User: The surface this nanobody covers on its target, an SRPBCC family protein from Alphaproteobacteria (perhaps one domain of it), is mixed. A helix offers an acidic side chain beside greasy ones, with a phenylalanine nearby and basic residues towards the edges. Here are the two chains.
Target: MIYHEHTRSIDATPEEVWSVLGRFMHIDEFAPEVKSVDALTDGADGRGSKRRCHFENGTSLVEEVIDWQANRGYTVRLSEMAAMPLREANAGIAIEPLARGRSKVRRGMQYRVKYGPLG
Starting nanobody: QVQLQESGGGLVQPGGSLRLSCAASGSGFIAVISGWYRQTPGNQRELVATINIDGSTNYADSLKGRFTISRENAENTVYLQMNSLKPEDTAIYYCKYRVFHLSGRFETYWGQGTQVTVSS
How does the starting design sit on that surface?

Advisor: Mostly through CDR3. The binder's F106 packs on the target's I10, A12, E16, V17 and V20; F100 packs on V20 and F30, and L102 on F30. The side chain of R98 forms a salt bridge with E16 and a hydrogen bond to the backbone of D11, while the backbone of S103 hydrogen-bonds to R8. From the other loops, I30 (CDR1) packs on F30 and I53 (CDR2) on R23. Structures and affinity changes here are all computed; none has been measured.

User: Take G104P first, in CDR3. What does that mutation do?

Advisor: G104P is expected to leave affinity about where it was, so the parent stays unchanged. G104 only grazes the target's R8 and I10, and P104 only grazes I10. The likely reason is that little contact exists here to gain or lose.

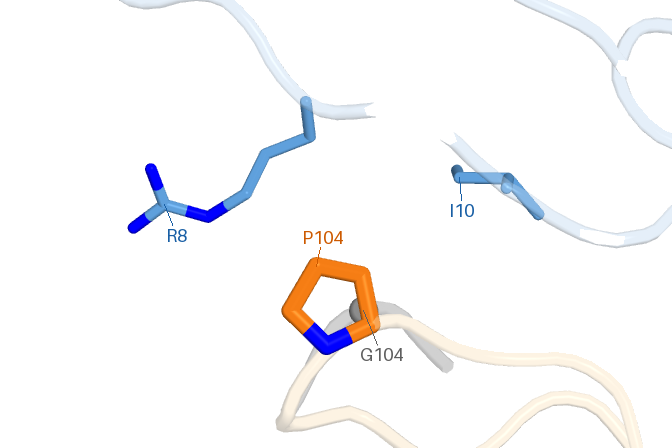
G104P in close-up, with the old side chain in gray, the new one in orange and the target's R8 and I10 in blue. Each close-up shows one of several predicted models, with close polar atoms joined by dashes; the discussion ignores those that don't recur across predictions.

User: And a triple variant within CDR3, R98H/S103E/F106P?

Advisor: R98H/S103E/F106P is expected to reduce affinity greatly, and the parent is kept. The model gives no dependable placement for the new side chains. At stake are R98's bonds to E16 and D11 and F106's broad packing from I10 to V20. Proline is smaller than phenylalanine and has no aromatic ring, so it probably fills that area poorly, but the three mutations can't be separated. The bond from position 103 to R8 comes from the backbone, not the side chain being swapped.

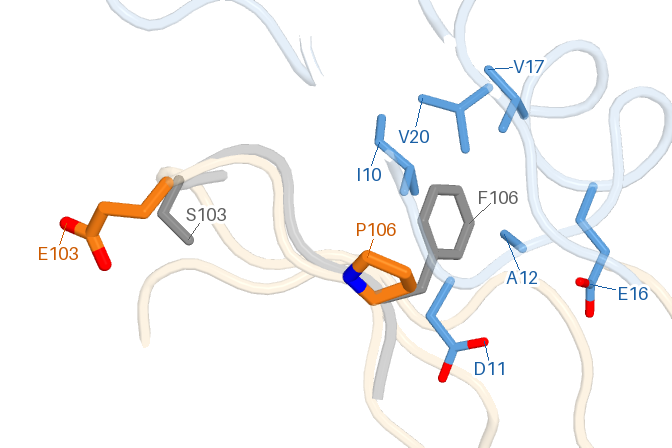
F106P and S103E laid onto the parent's pose, near the target's I10, D11, A12, E16, V17 and V20.

User: What about R98M on its own?

Advisor: A large loss: R98M is expected to reduce affinity strongly, and the parent stands. In the parent, R98 pairs with E16 and hydrogen-bonds to the backbone of D11. Methionine is long but uncharged, so it presumably can't replace the salt bridge. Where M98 settles is uncertain. With no other mutation present, this drop belongs to position 98.

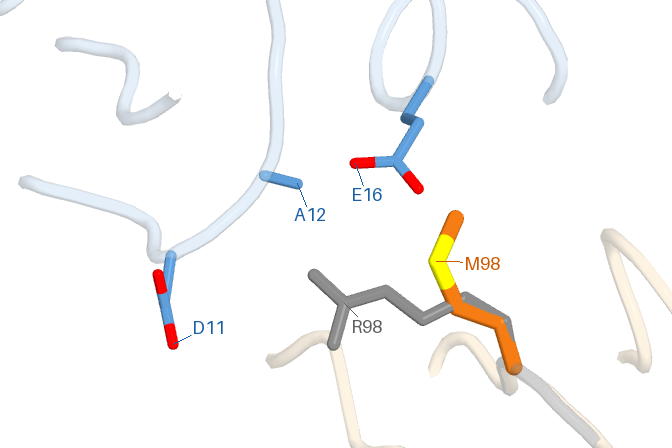
R98M laid onto the parent's pose, beside the target's D11, A12 and E16.

User: Then R98K, which keeps the positive charge?

Advisor: R98K is also expected to reduce affinity, though less severely than R98M, and it isn't carried forward. Lysine could in principle still attract E16, but the model doesn't place it reliably. One inference is that charge helps without being enough, since arginine's larger head group offers more ways to hydrogen-bond.

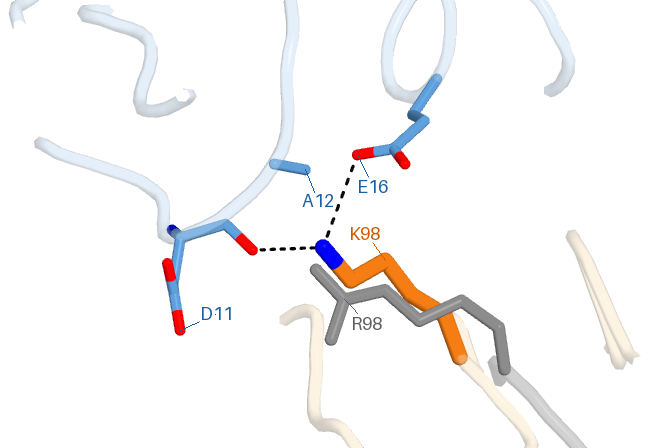
R98K in close-up, with the target's D11, A12 and E16.

User: Next, I53M/L102S/F106W, spanning CDR2 and CDR3?

Advisor: Affinity is expected to be greatly reduced by I53M/L102S/F106W, so the parent remains. It loses an I53 that packs on R23, an L102 that packs on F30 and an F106 that covers the helix and its surroundings. None of the replacements has a trustworthy position. Serine is small and polar, a probable mismatch for F30, while tryptophan may be too bulky for the space F106 fills. How much each mutation contributes is unknown.

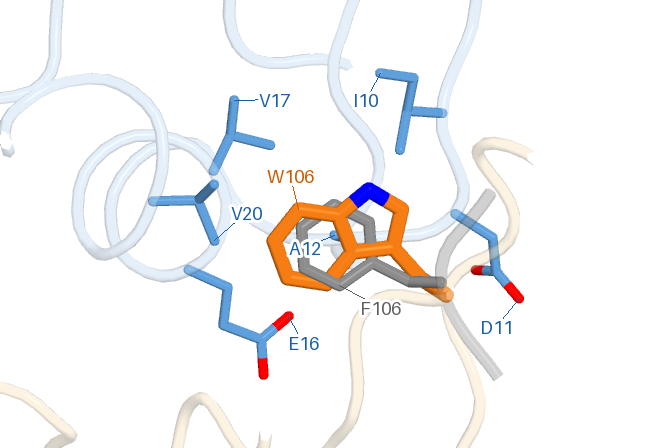
F106W in close-up, with the target's I10, D11, A12, E16, V17 and V20.

User: How about V32I/I53L/S56R, one mutation in CDR1 and two in CDR2?

Advisor: V32I/I53L/S56R is expected to enhance affinity, and all three mutations pass into a new parent. V32 makes only light contact with E16, S19 and V20, whereas I32 packs firmly on E16. L53 still packs on R23, as I53 does, and position 56 has no lasting contact before or after. R98 now packs on E16 as well as bonding to it. Isoleucine's extra bulk plausibly helps at position 32, but the gain belongs to the group.

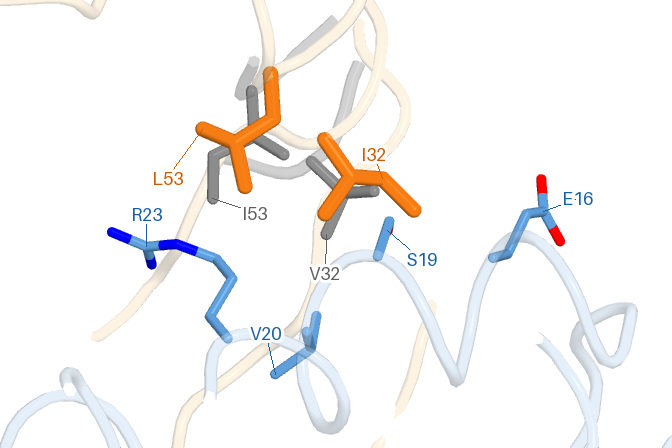
V32I and I53L in close-up, with the target's E16, S19, V20 and R23.

User: On that parent, what does R98D/F100I/L102V do in CDR3?

Advisor: R98D/F100I/L102V is expected to reduce affinity by a wide margin, leaving the parent as it is. R98 holds E16 and D11, F100 packs on V20, and L102 packs on F30. The variant's own contacts can't be read with any certainty. Aspartate would put a negative charge near the acidic E16, which likely repels it. The two smaller aliphatic side chains may add to the loss, but their shares can't be told apart.

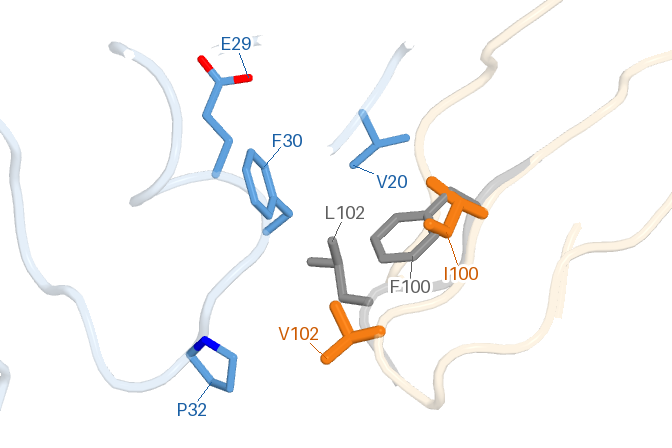
L102V and F100I laid onto the parent's pose, near the target's V20, E29, F30 and P32.

User: And I32H, alone in CDR1?

Advisor: I32H is expected to reduce affinity greatly, so I32 is retained. I32 packs on E16 in the parent, while the position of H32 is unclear. Histidine is more polar than isoleucine and probably makes a poor substitute for its greasy packing. As a single mutation, this one can be charged with the whole predicted loss.

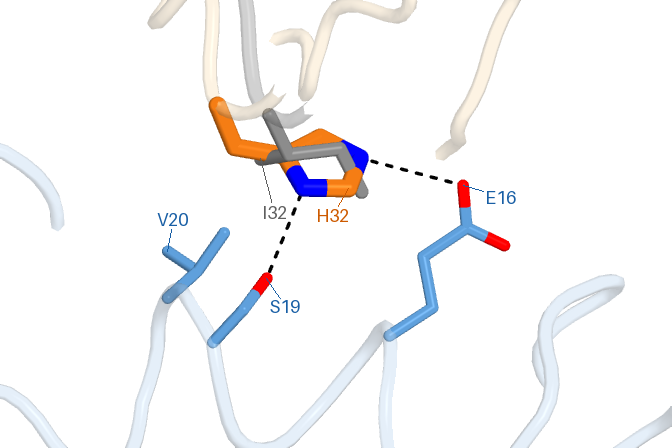
I32H in close-up, with the target's E16, S19 and V20.

User: What of I32N/L53Y/F106N, with one mutation in each CDR?

Advisor: Again the expected change is a steep reduction in affinity, and I32N/L53Y/F106N is set aside. The parent has I32 on E16, L53 on R23 and F106 across I10, A12, E16, V17 and V20. No reliable contacts emerge for the replacements. Asparagine is polar and smaller than phenylalanine, so F106N probably gives up greasy contact, as I32N may too. The effect of L53Y is hidden within the group.

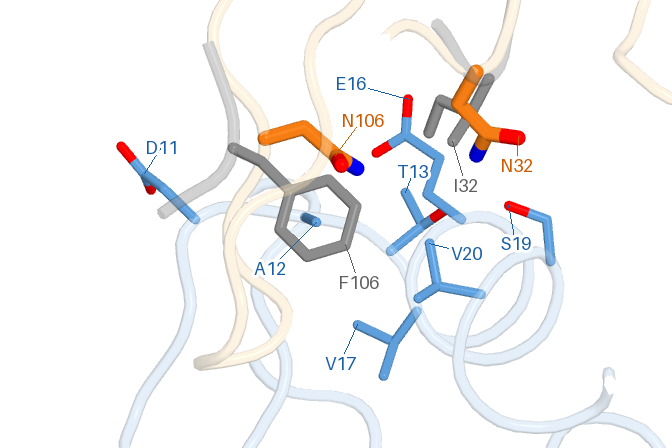
F106N and I32N laid onto the parent's pose, near the target's D11, A12, T13, E16, V17, S19 and V20.

User: L53A/L102V/F106L keeps every side chain nonpolar. How does it fare?

Advisor: Poorly: L53A/L102V/F106L is expected to reduce affinity strongly, and the parent holds. Each replacement is smaller than the residue it displaces, at positions that pack on R23, F30 and the I10-to-V20 area respectively. The new side chains aren't placed with confidence. Being greasy seems not to suffice if bulk is lost, though the variant can't show which position matters most.

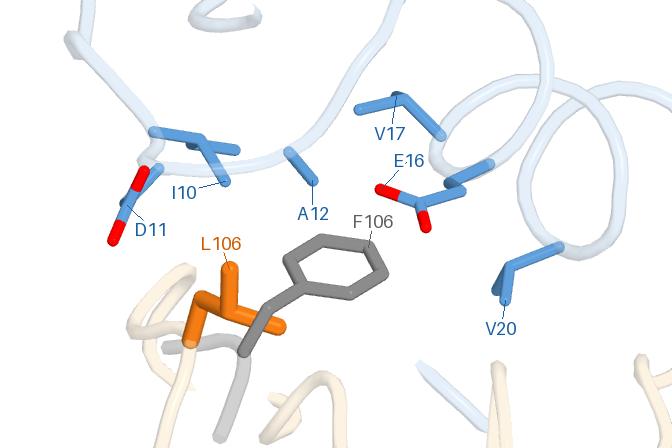
F106L in close-up, with the target's I10, D11, A12, E16, V17 and V20.

User: Now I33M, next door to I32 in CDR1?

Advisor: I33M is expected to enhance affinity, and M33 joins the parent. Neither I33 nor M33 keeps a lasting contact with the target, so the contacts don't explain the gain. An indirect effect through the loop is possible, but nothing here demonstrates it.

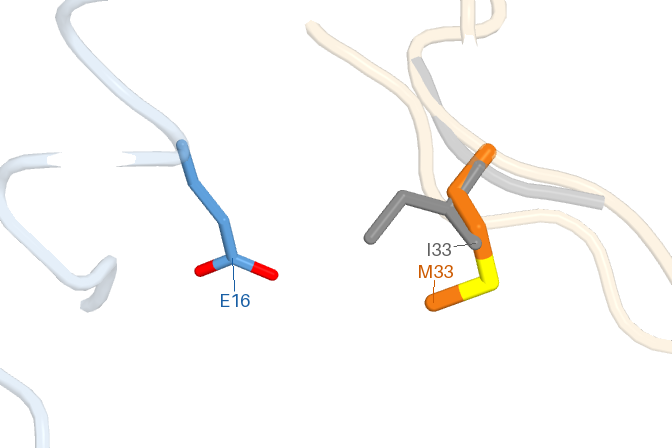
I33M in close-up, with the target's E16.

User: What happens with R98S/F100N/L102I in CDR3?

Advisor: R98S/F100N/L102I is expected to cut affinity heavily and isn't adopted. The parent's R98 bonds to E16 and D11, F100 packs on V20 and F30, and L102 packs on F30. The variant's side chains can't be positioned with confidence. Serine has no charge to offer E16, and asparagine is a polar stand-in for an aromatic ring, so both are plausible sources of loss. This variant alone doesn't divide the blame.

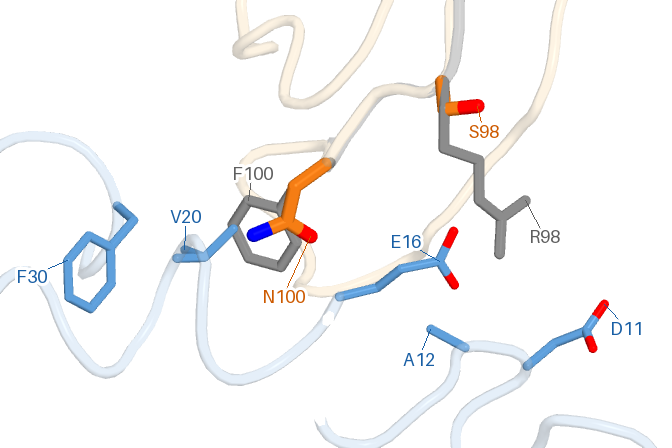
R98S and F100N laid onto the parent's pose, near the target's D11, A12, E16, V20 and F30.

User: Does R98S behave differently by itself?

Advisor: No, R98S alone is still expected to reduce affinity greatly, and R98 stays. Serine is short and uncharged, so it presumably can't restore the salt bridge to E16, and its actual placement is doubtful. This single mutation is enough for a large predicted loss, though F100N and L102I may still have effects of their own.

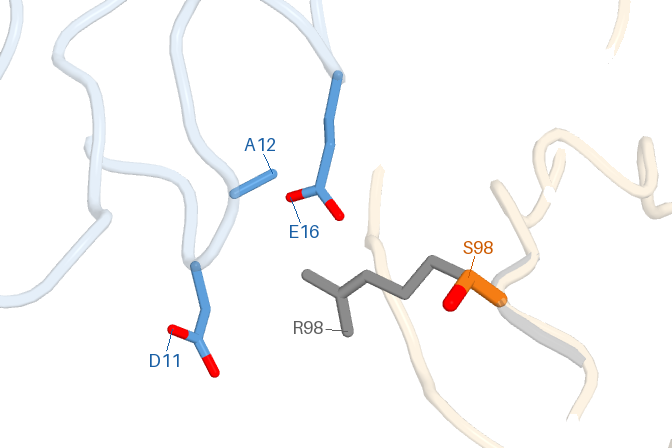
R98S laid onto the parent's pose, beside the target's D11, A12 and E16.

User: And L53Q in CDR2?

Advisor: L53Q is expected to reduce affinity, a plain loss rather than a drastic one, so L53 remains. Both L53 and Q53 pack on the target's R23, which means the contact itself survives. Glutamine's polar end probably suits this packing less well than leucine's nonpolar side chain.

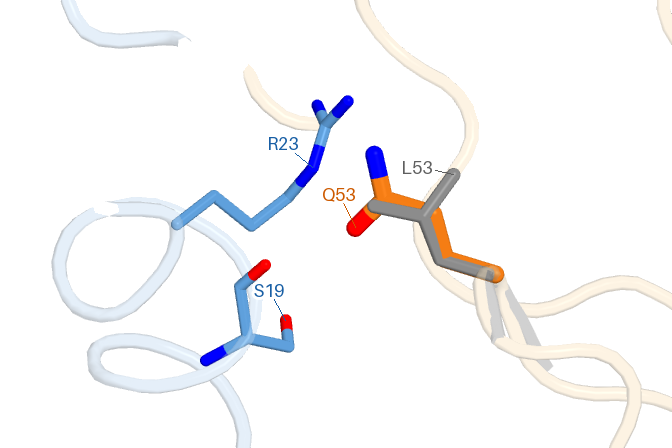
L53Q in close-up, with the target's S19 and R23.

User: Back at position 104, what does G104F do?

Advisor: G104F is expected to enhance affinity, and F104 enters the parent. Where G104 only grazes R8 and I10, F104 packs on R8, I10, L21 and V105. A large aromatic side chain likely covers nonpolar surface that glycine, having no side chain, leaves open.

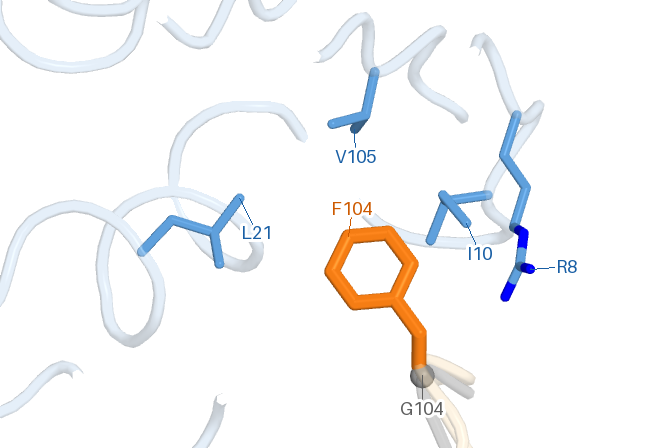
G104F in close-up, with the target's R8, I10, L21 and V105.

User: Finally for this parent, I32V/L53I/F100Y, across all three CDRs?

Advisor: I32V/L53I/F100Y is expected to reduce affinity greatly, and the parent is unchanged. V32 slips back to light contact with E16, S19 and V20, while I53 still packs on R23. Y100 keeps V20 but loses F30, although I30 now packs on F30. Less bulk at 32 and an added polar hydroxyl at 100 may both hurt, but the shares are unresolved.

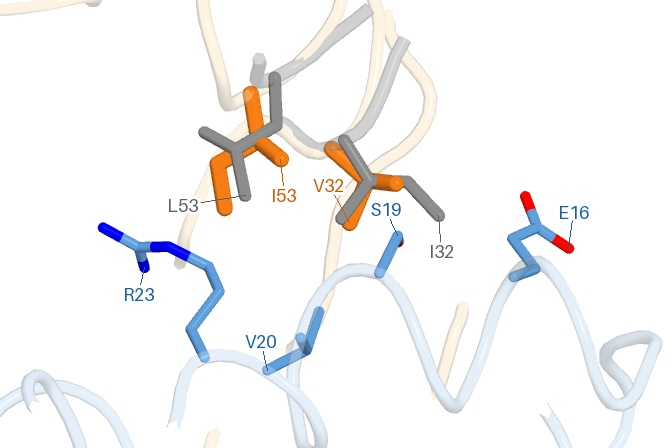
L53I and I32V in close-up, with the target's E16, S19, V20 and R23.

User: Which design is best overall?

Advisor: The parent carrying V32I/I33M/I53L/S56R/G104F, which is expected to bind far more strongly than the start.
Final nanobody: QVQLQESGGGLVQPGGSLRLSCAASGSGFIAIMSGWYRQTPGNQRELVATINLDGRTNYADSLKGRFTISRENAENTVYLQMNSLKPEDTAIYYCKYRVFHLSFRFETYWGQGTQVTVSS

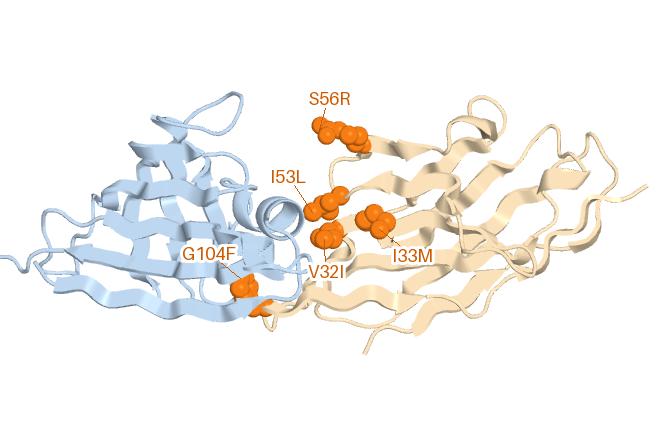
The whole final complex, target in pale blue and nanobody in pale orange, with the side chains that differ from the start as orange spheres.

User: So what does this target want from a binder?

Advisor: The predictions favor an arginine at 98, set against the acidic E16 and the backbone of D11. Lysine, methionine and serine each lower predicted affinity there on their own, so charge and hydrogen bonding both seem to count. They also favor a large aromatic at 104, over R8, I10, L21 and V105; proline there brings no gain.

At 32, a bulky aliphatic side chain looks best against E16. Histidine alone is costly, while isoleucine's edge over valine is seen only in groups. At 53, leucine suits R23 better than glutamine does. M33 is worth keeping, though its benefit is unexplained.

F106, F100 and L102 cover the greasy ground around V20 and F30. Every replacement tried at them comes with a large predicted loss, but always in company, so keeping them is the cautious choice rather than a proven need. What the predictions advise against is removing the charge at 98 or putting a polar side chain at 32 or 53. Trimming the greasy residues of CDR3 also looks risky.